The binder covers a surface of YceD, the large ribosomal RNA subunit accumulation protein from a Gammaproteobacteria bacterium, that consists mostly of helices and loops and mixes hydrophobic with charged side chains. All structures and binding outcomes here are predictions from modeled complexes, not measurements.

Target sequence: MIVFCPSDCARANRKWQRSLSMPTFPRLYEAVGKVNEAVCVQIEFSLDENDRVRVFGQVATKAKLRCYACSLEKEVPFTVSLDVRLVRSEREAREIFGEFDAIVVSDDKITLQELIEDDVLMSIPSRVCDDQQACPRRHTDTEAIPPTTHRPFANIGRLMKASRS

Starting minibinder, 90 residues: GKSYEEILEEKIEFFRLEFKHKLKKLRKRVEENNEPLTEEQLERLKQIMMDRLDEKLNSKDSLSEEEKETIKEFFNQMFADIIEEVKKNQ

Predicted structure:
Amino acid sequence: MIVFCPSDCARANRKWQRSLSMPTFPRLYEAVGKVNEAVCVQIEFSLDENDRVRVFGQVATKAKLRCYACSLEKEVPFTVSLDVRLVRSEREAREIFGEFDAIVVSDDKITLQELIEDDVLMSIPSRVCDDQQACPRRHTDTEAIPPTTHRPFANIGRLMKASRS
Amino acid sequence: GKSYEEILEEKIEFFRLEFKHKLKKLRKRVEENNEPLTEEQLERLKQIMMDRLDEKLNSKDSLSEEEKETIKEFFNQMFADIIEEVKKNQ
Repeated sequence: MIVFCPSDCARANRKWQRSLSMPTFPRLYEAVGKVNEAVCVQIEFSLDENDRVRVFGQVATKAKLRCYACSLEKEVPFTVSLDVRLVRSEREAREIFGEFDAIVVSDDKITLQELIEDDVLMSIPSRVCDDQQACPRRHTDTEAIPPTTHRPFANIGRLMKASRS
Repeated sequence: GKSYEEILEEKIEFFRLEFKHKLKKLRKRVEENNEPLTEEQLERLKQIMMDRLDEKLNSKDSLSEEEKETIKEFFNQMFADIIEEVKKNQ
């Protein structure tokens, strides 16, 4: 859908900012509980000191997560920093892994999804509540019986694995 | 065309280095947020890498389904071993 030509974008020092619907990123949409939230992308292309294409910026969105401490389900905002090198071969990538993140782009075309989706998935928060003020810790065992049969699924990795099979 | 052994050797080093780098990024982020590195986060990262591997394997019509499954089993174990090394150093 949205496709960049990395070399042209980097030579132009292209800045690109958009607010996109979550279904634009189907793997992310499933992982964050299908929240009705935009994915705000702000990136710029440049050449680094070794003439590699660099994409630098951030992505901001929300995930629907459940807090074990208070049992509330919350939409949790999070931001992902991007600083990636776009290289033409796996050999080039292997040479810089360890210092930089790299994506191999052999035909000088990359989709927005290929550029950002893995890093955003990787950055979905594990902490739902701020322990200081935002979590109304309940000390009440009195209401808690529950509904243990309806405990929300907290293991996002398991959910993602199940969706593949 | 290339043999699957050649494909395997070329991919091992690439994915090993990438996975180690992404783990390093993940550890840095959770440390900056004063959070533990959880099994869920580690499994999500491994699944991201396995999904990318699966896409690359399915784009190749020269591999049998048995060969694809053997390759996937190998990489899944490789990533699991790397995760265990990281957990020992927590």

In the binder's first helix, F14, L17 and H21 lie against target F97, while K22 and K25 pair with target D101 and D119. In the second, L45 and I48 meet target M122. Residues belong to the binder unless labeled as the target's. Each step modifies the working design, the best so far, and only improvements are carried forward.

## Step 1: K11R, N34G

Should K11R and N34G be adopted, the target is predicted to be held more weakly. Arginine keeps the salt bridge to target E90 but loses lysine's packing there, and the binder shifts. Loop position 34 makes no lasting contact either way, though glycine may loosen the loop.

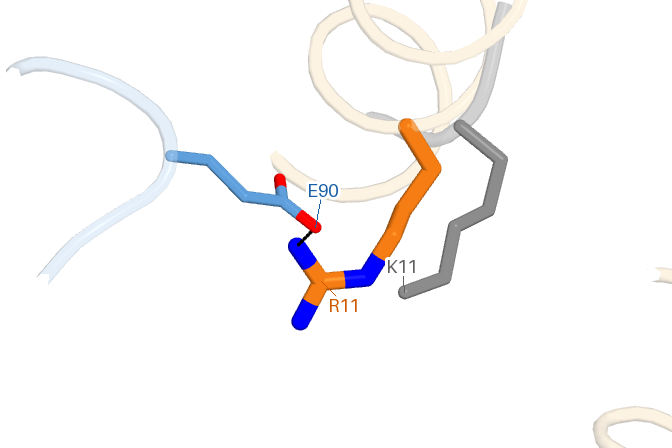
K11R beside target E90, with the old binder laid onto the new pose, the old side chain gray, the new orange and the target blue. Throughout, dashed lines are the polar contacts of just the one model drawn; the text counts only contacts that most of the models share.

## Step 2: K11I, D51K

If K11I and D51K are applied, predicted binding stays roughly flat. I11 gives up the salt bridge to target E90, and K51 brings a like charge near target R27. In the shifted pose K56 pairs with target E90, which may compensate. Neither mutation is kept.

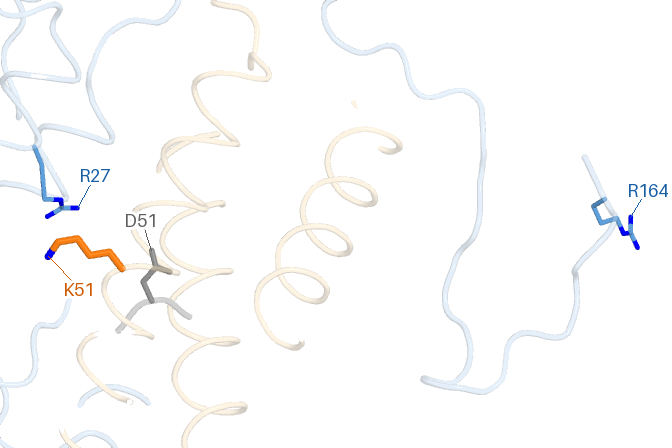
D51K with target R27 and R164.

## Step 3: H21E, E40L, Q41K

For H21E, E40L and Q41K, the computed consequence is that binding improves. Where Q41 only grazes target S126, K41 hydrogen-bonds to the backbone of target M122 and I124, plausibly because its long side chain can deliver an amine to the carbonyls. E21 retains target F97 and G98 but releases target F100 and D101, and position 40 stays out of contact. The credit cannot be divided, and all three enter the working design.

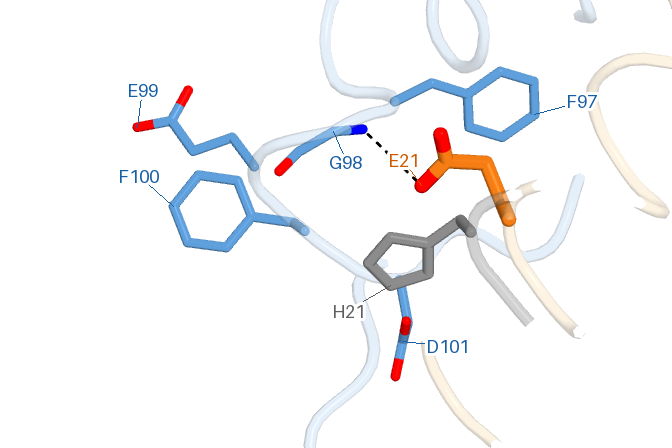
H21E with target F97 through D101.

## Step 4: K11R, R29E, E35L

Versus the working design, the variant with K11R, R29E and E35L is predicted to bind far worse. It cannot be placed reliably, so only the old contacts offer clues. K11 pairs with target E90, and E35 skims the surface. R29 pairs with target D119 and hydrogen-bonds to target S81 and S123, so glutamate there could turn attraction into repulsion.

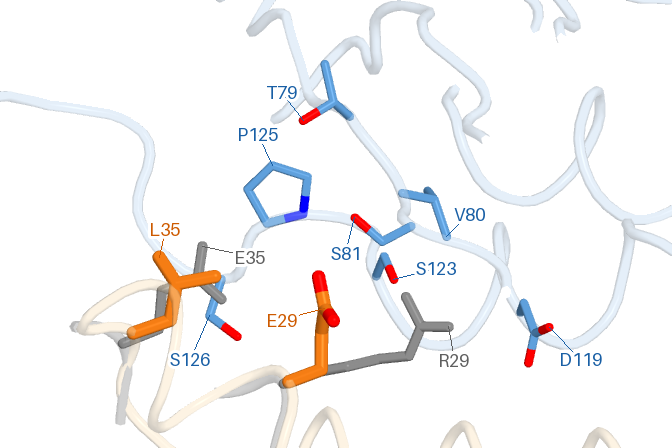
R29E and E35L laid onto the earlier pose, with target S81, D119, S123, P125 and S126.

## Step 5: T38P, K41R

T38P and K41R leave the binder's modeled hold on the target looser. Proline lacks the hydroxyl of T38 and loses the hydrogen bond to target S126. R41 still reaches the backbone of target M122, but R44 takes over the bond to target I124. Either mutation could disturb the fit against this target loop.

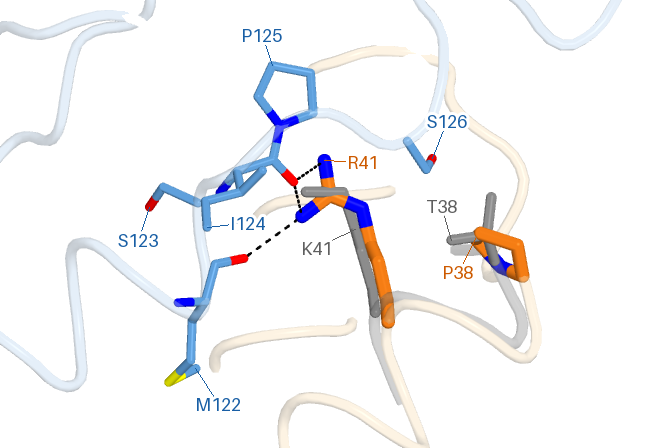
K41R and T38P with target M122 through S126.

## Step 6: E10K, E18P, E21R

Carrying E10K, E18P and E21R, the binder forms a predicted interaction far weaker than the working design's. Position 10 loses its backbone hydrogen bond to target R94, P18 and R21 now meet target E90, and F14 leaves target A93 and R94. Proline in mid-helix may distort the first helix, although the charge reversals could also displace it.

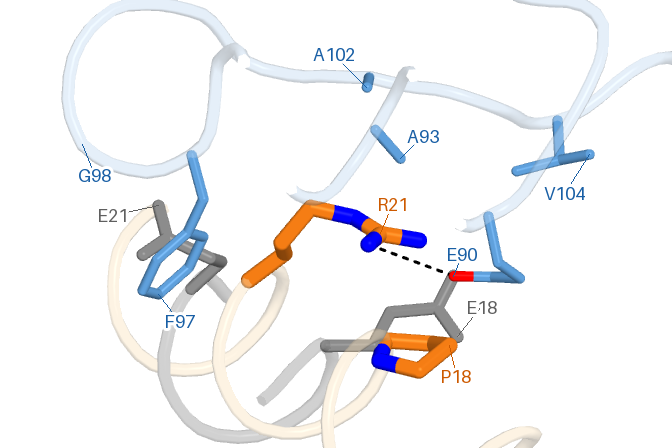
E21R and E18P with target E90, A93, F97 and G98.

## Step 7: F14W, K22R, D51G

Should F14W, K22R and D51G be adopted, a weaker hold on the target is expected. F14 nestles among target E90, A93, R94 and F97; the bulkier tryptophan hydrogen-bonds to target E90 but loses target R94. R22 preserves the salt bridge to target D118. G51 gives up only a glancing contact, yet may destabilize the second helix.

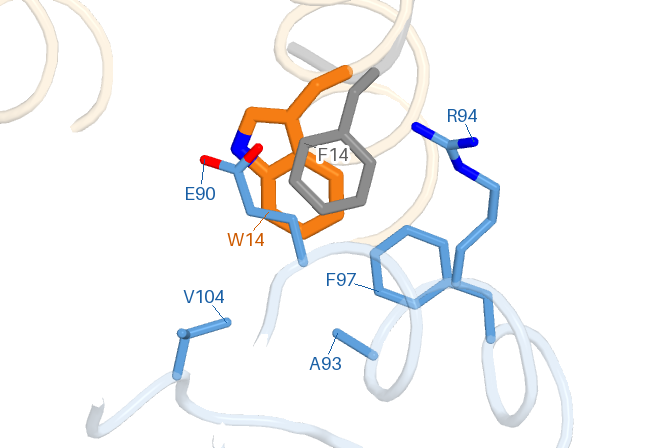
F14W among target E90, A93, R94, F97 and V104, with the old binder laid onto the new pose.

## Step 8: F14N, E18I, E35N

If F14N, E18I and E35N are applied, predicted binding goes down sharply, and no dependable arrangement of the complex emerges. E18 and E35 make only marginal contacts beforehand, so loss of the well-seated F14 ring is the likeliest cause, though it is not isolated.

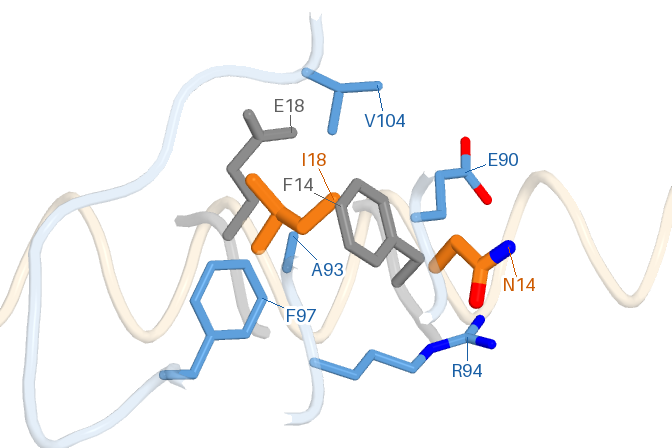
F14N and E18I laid onto the earlier pose, with target E90, A93, R94, F97 and V104.

## Step 9: F14N, R29S

With F14N and R29S, the modeled result is that binding worsens. N14 exchanges the ring's broad packing for a hydrogen bond to target R94. S29 still bonds to target S123 but loses target S81 and D119. Small polar side chains probably cover too little surface at one or both sites.

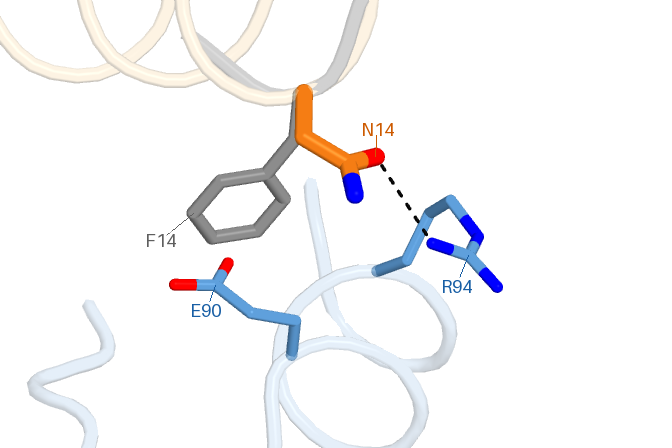
F14N with target E90 and R94, the old binder laid onto the new pose.

## Step 10: E13D, R29I

Against the working design, the variant with E13D and R29I is computed to bind better. D13 forms a salt bridge to target R94, where E13 has no stable partner. I29 trades arginine's polar bonds for packing against target M122 and S123, and E35 settles onto target P125 and S126. Position 29 thus appears not to need a positive charge when it offers hydrophobic bulk. Either mutation may drive the gain, and both join the working design.

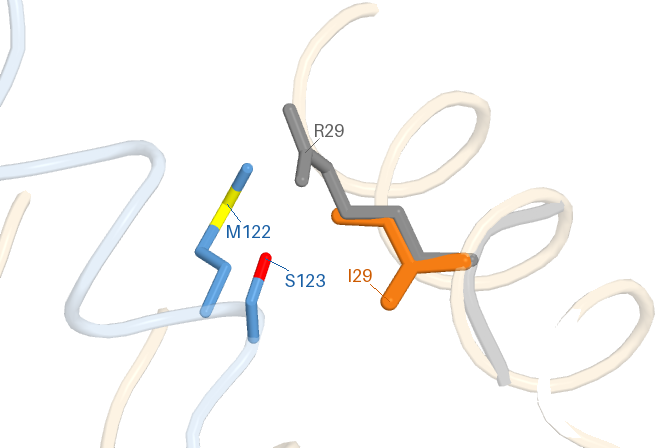
R29I with target M122 and S123, the old binder laid onto the new pose.

## Step 11: E10N, I12K, L17Q

E10N, I12K and L17Q leave the predicted hold far looser, with no trustworthy placement of the binder. Beforehand, the backbone of E10 bonds to target R94, I12 brushes target M160, and L17 rests on target F97. Polar glutamine may suit that ring poorly, but the cause remains unresolved.

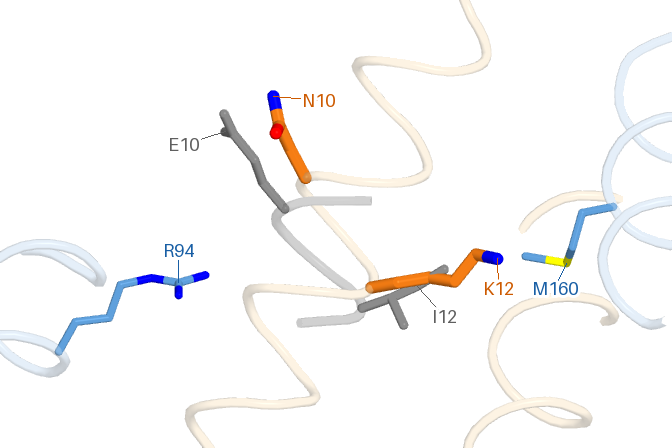
I12K and E10N laid onto the earlier pose, with target R94 and M160.

## Step 12: F14V, L45F, E67L

Carrying F14V, L45F and E67L, the binder is expected to interact far more weakly than the working design. Of the site that F14 fills, which by now includes target V104, valine reaches only target E90. F45 meets target M122 as leucine does, and position 67 stays off the interface. Hydrophobicity without the ring's size therefore seems insufficient at position 14, though the other mutations may contribute.

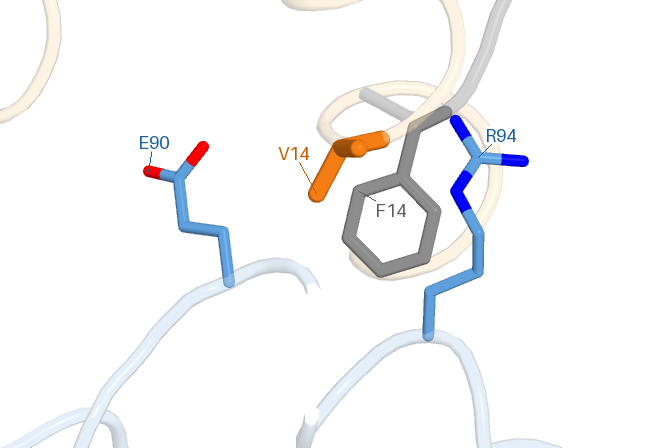
F14V with target E90 and R94, the old binder laid onto the new pose.

## Step 13: F14D, I29V, E73D

Should F14D, I29V and E73D be adopted, the target is predicted to be held less tightly. D14 pairs with target R94 but sacrifices the ring's packing and sits near the like charge of target E90. V29 loses target M122, and D73 loses target R151 and F153. Each side chain shrinks, and any could account for the decline.

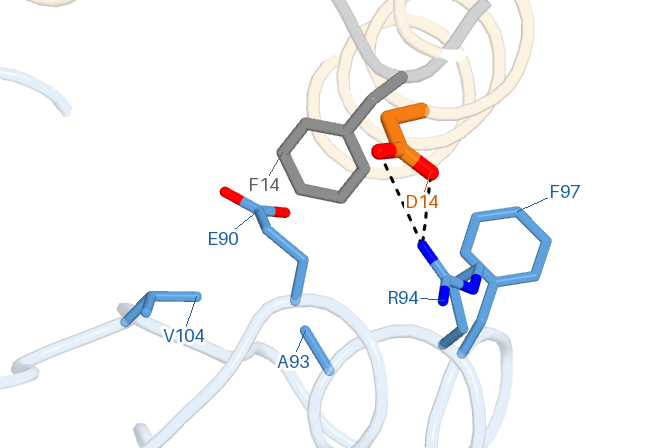
F14D with target E90, A93, R94, F97 and V104.

## Step 14: E18D, L26E

If E18D and L26E are applied, computed binding falls steeply. E26 still lies against target M122, but puts a carboxylate where leucine offers a nonpolar surface, probably at a cost in lost hydration. D18 presses against target F97, and aspartate is also less favorable in a helix. Nearby, K22 loses its salt bridge to target D118.

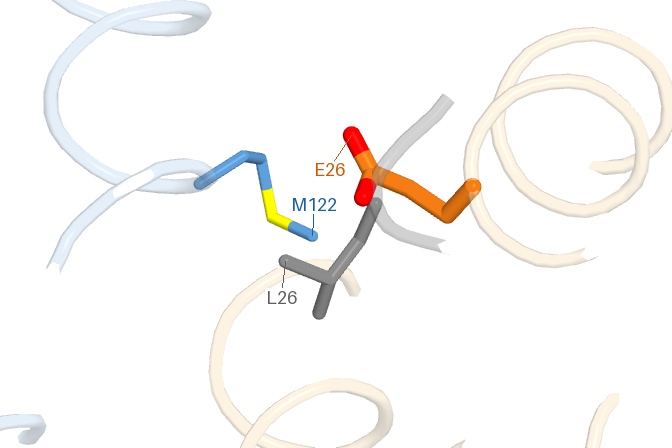
L26E with target M122.

## Step 15: E18L, R44A, I48V

For E18L, R44A and I48V, the predicted consequence is much poorer binding, and the binder's position becomes uncertain. In the working design, R44 lies along target L121 and I124, and I48 against target D118 and L121, while E18 hardly engages. Shortening both second-helix side chains may remove that helix's support.

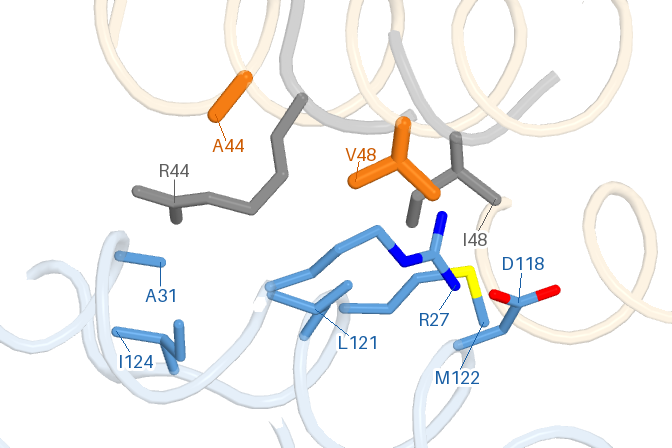
I48V and R44A laid onto the earlier pose, with target D118, L121, M122 and I124.

## Step 16: L17Y, E21M, E35N

Relative to the working design, the variant with L17Y, E21M and E35N is modeled to bind worse. Y17 and M21 both stay on target F97, but position 21 loses its hydrogen bond to the backbone of target G98. N35 keeps its bonds to the backbone of target S126 and R127 while losing glutamate's packing along that loop. These losses may add up.

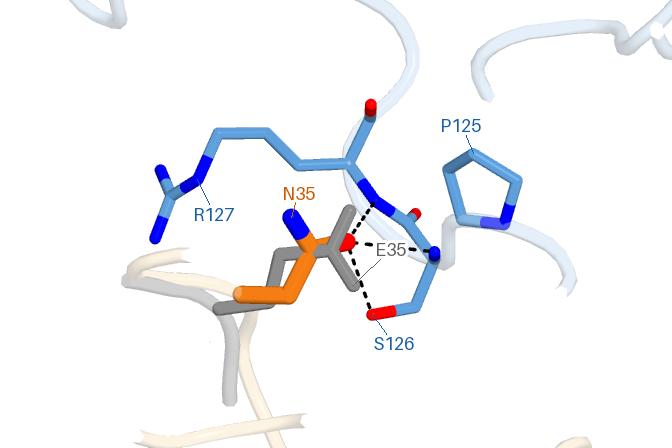
E35N with target P125, S126 and R127, the old binder laid onto the new pose.

## Step 17: L17F, F74A

L17F and F74A leave the predicted hold about as it was. F17 adds target R94 to its contact with target F97, while F14 slips off that ring and A74 loses target I156. Gains and losses may cancel, and neither mutation is kept.

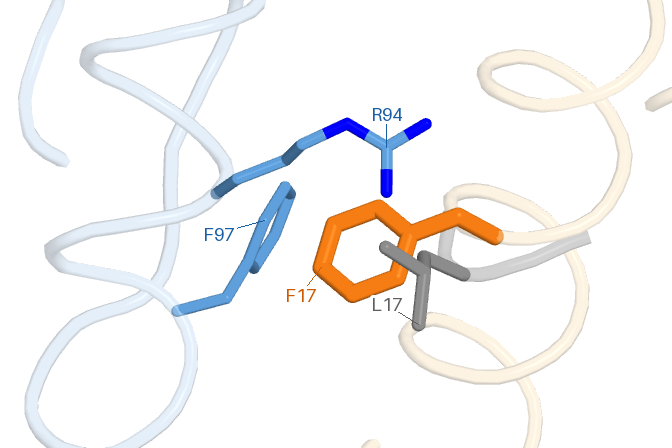
L17F with target R94 and F97.

## What the predictions favor

The best design is that of step 10, which carries E13D, H21E, R29I, E40L and Q41K and is predicted to bind better than the start.

Final sequence: GKSYEEILEEKIDFFRLEFKEKLKKLRKIVEENNEPLTELKLERLKQIMMDRLDEKLNSKDSLSEEEKETIKEFFNQMFADIIEEVKKNQ

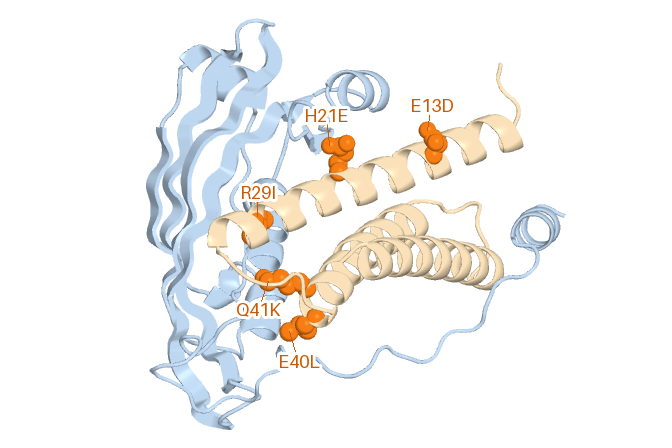
The final complex, with the target pale blue, the binder pale orange and side chains that differ from the start as orange spheres.

The predictions favor a binder that covers two hydrophobic patches. Around target F97, they favor phenylalanine at position 14, supported by leucine or perhaps phenylalanine at 17. Every variant replacing F14 fares worse, although each carries other mutations too. Around target L121 and M122, they favor the nonpolar L26, I29, L45 and I48, together with the long side chain of R44.

Polar contacts frame these patches in the best design. The basic K22, K25 and R52 face the acidic group of target D101, D118 and D119, while D13 and E73 pair with target R94 and R151, respectively. E21, E35 and K41 hydrogen-bond to the backbone of target loops. Positions 11, 51 and 74 appear more tolerant in some combinations.

With the same caution about combined mutations, the predictions argue against shrinking the side chains that cover either patch, placing acids at 14, 26 or 29, and introducing proline into the first helix.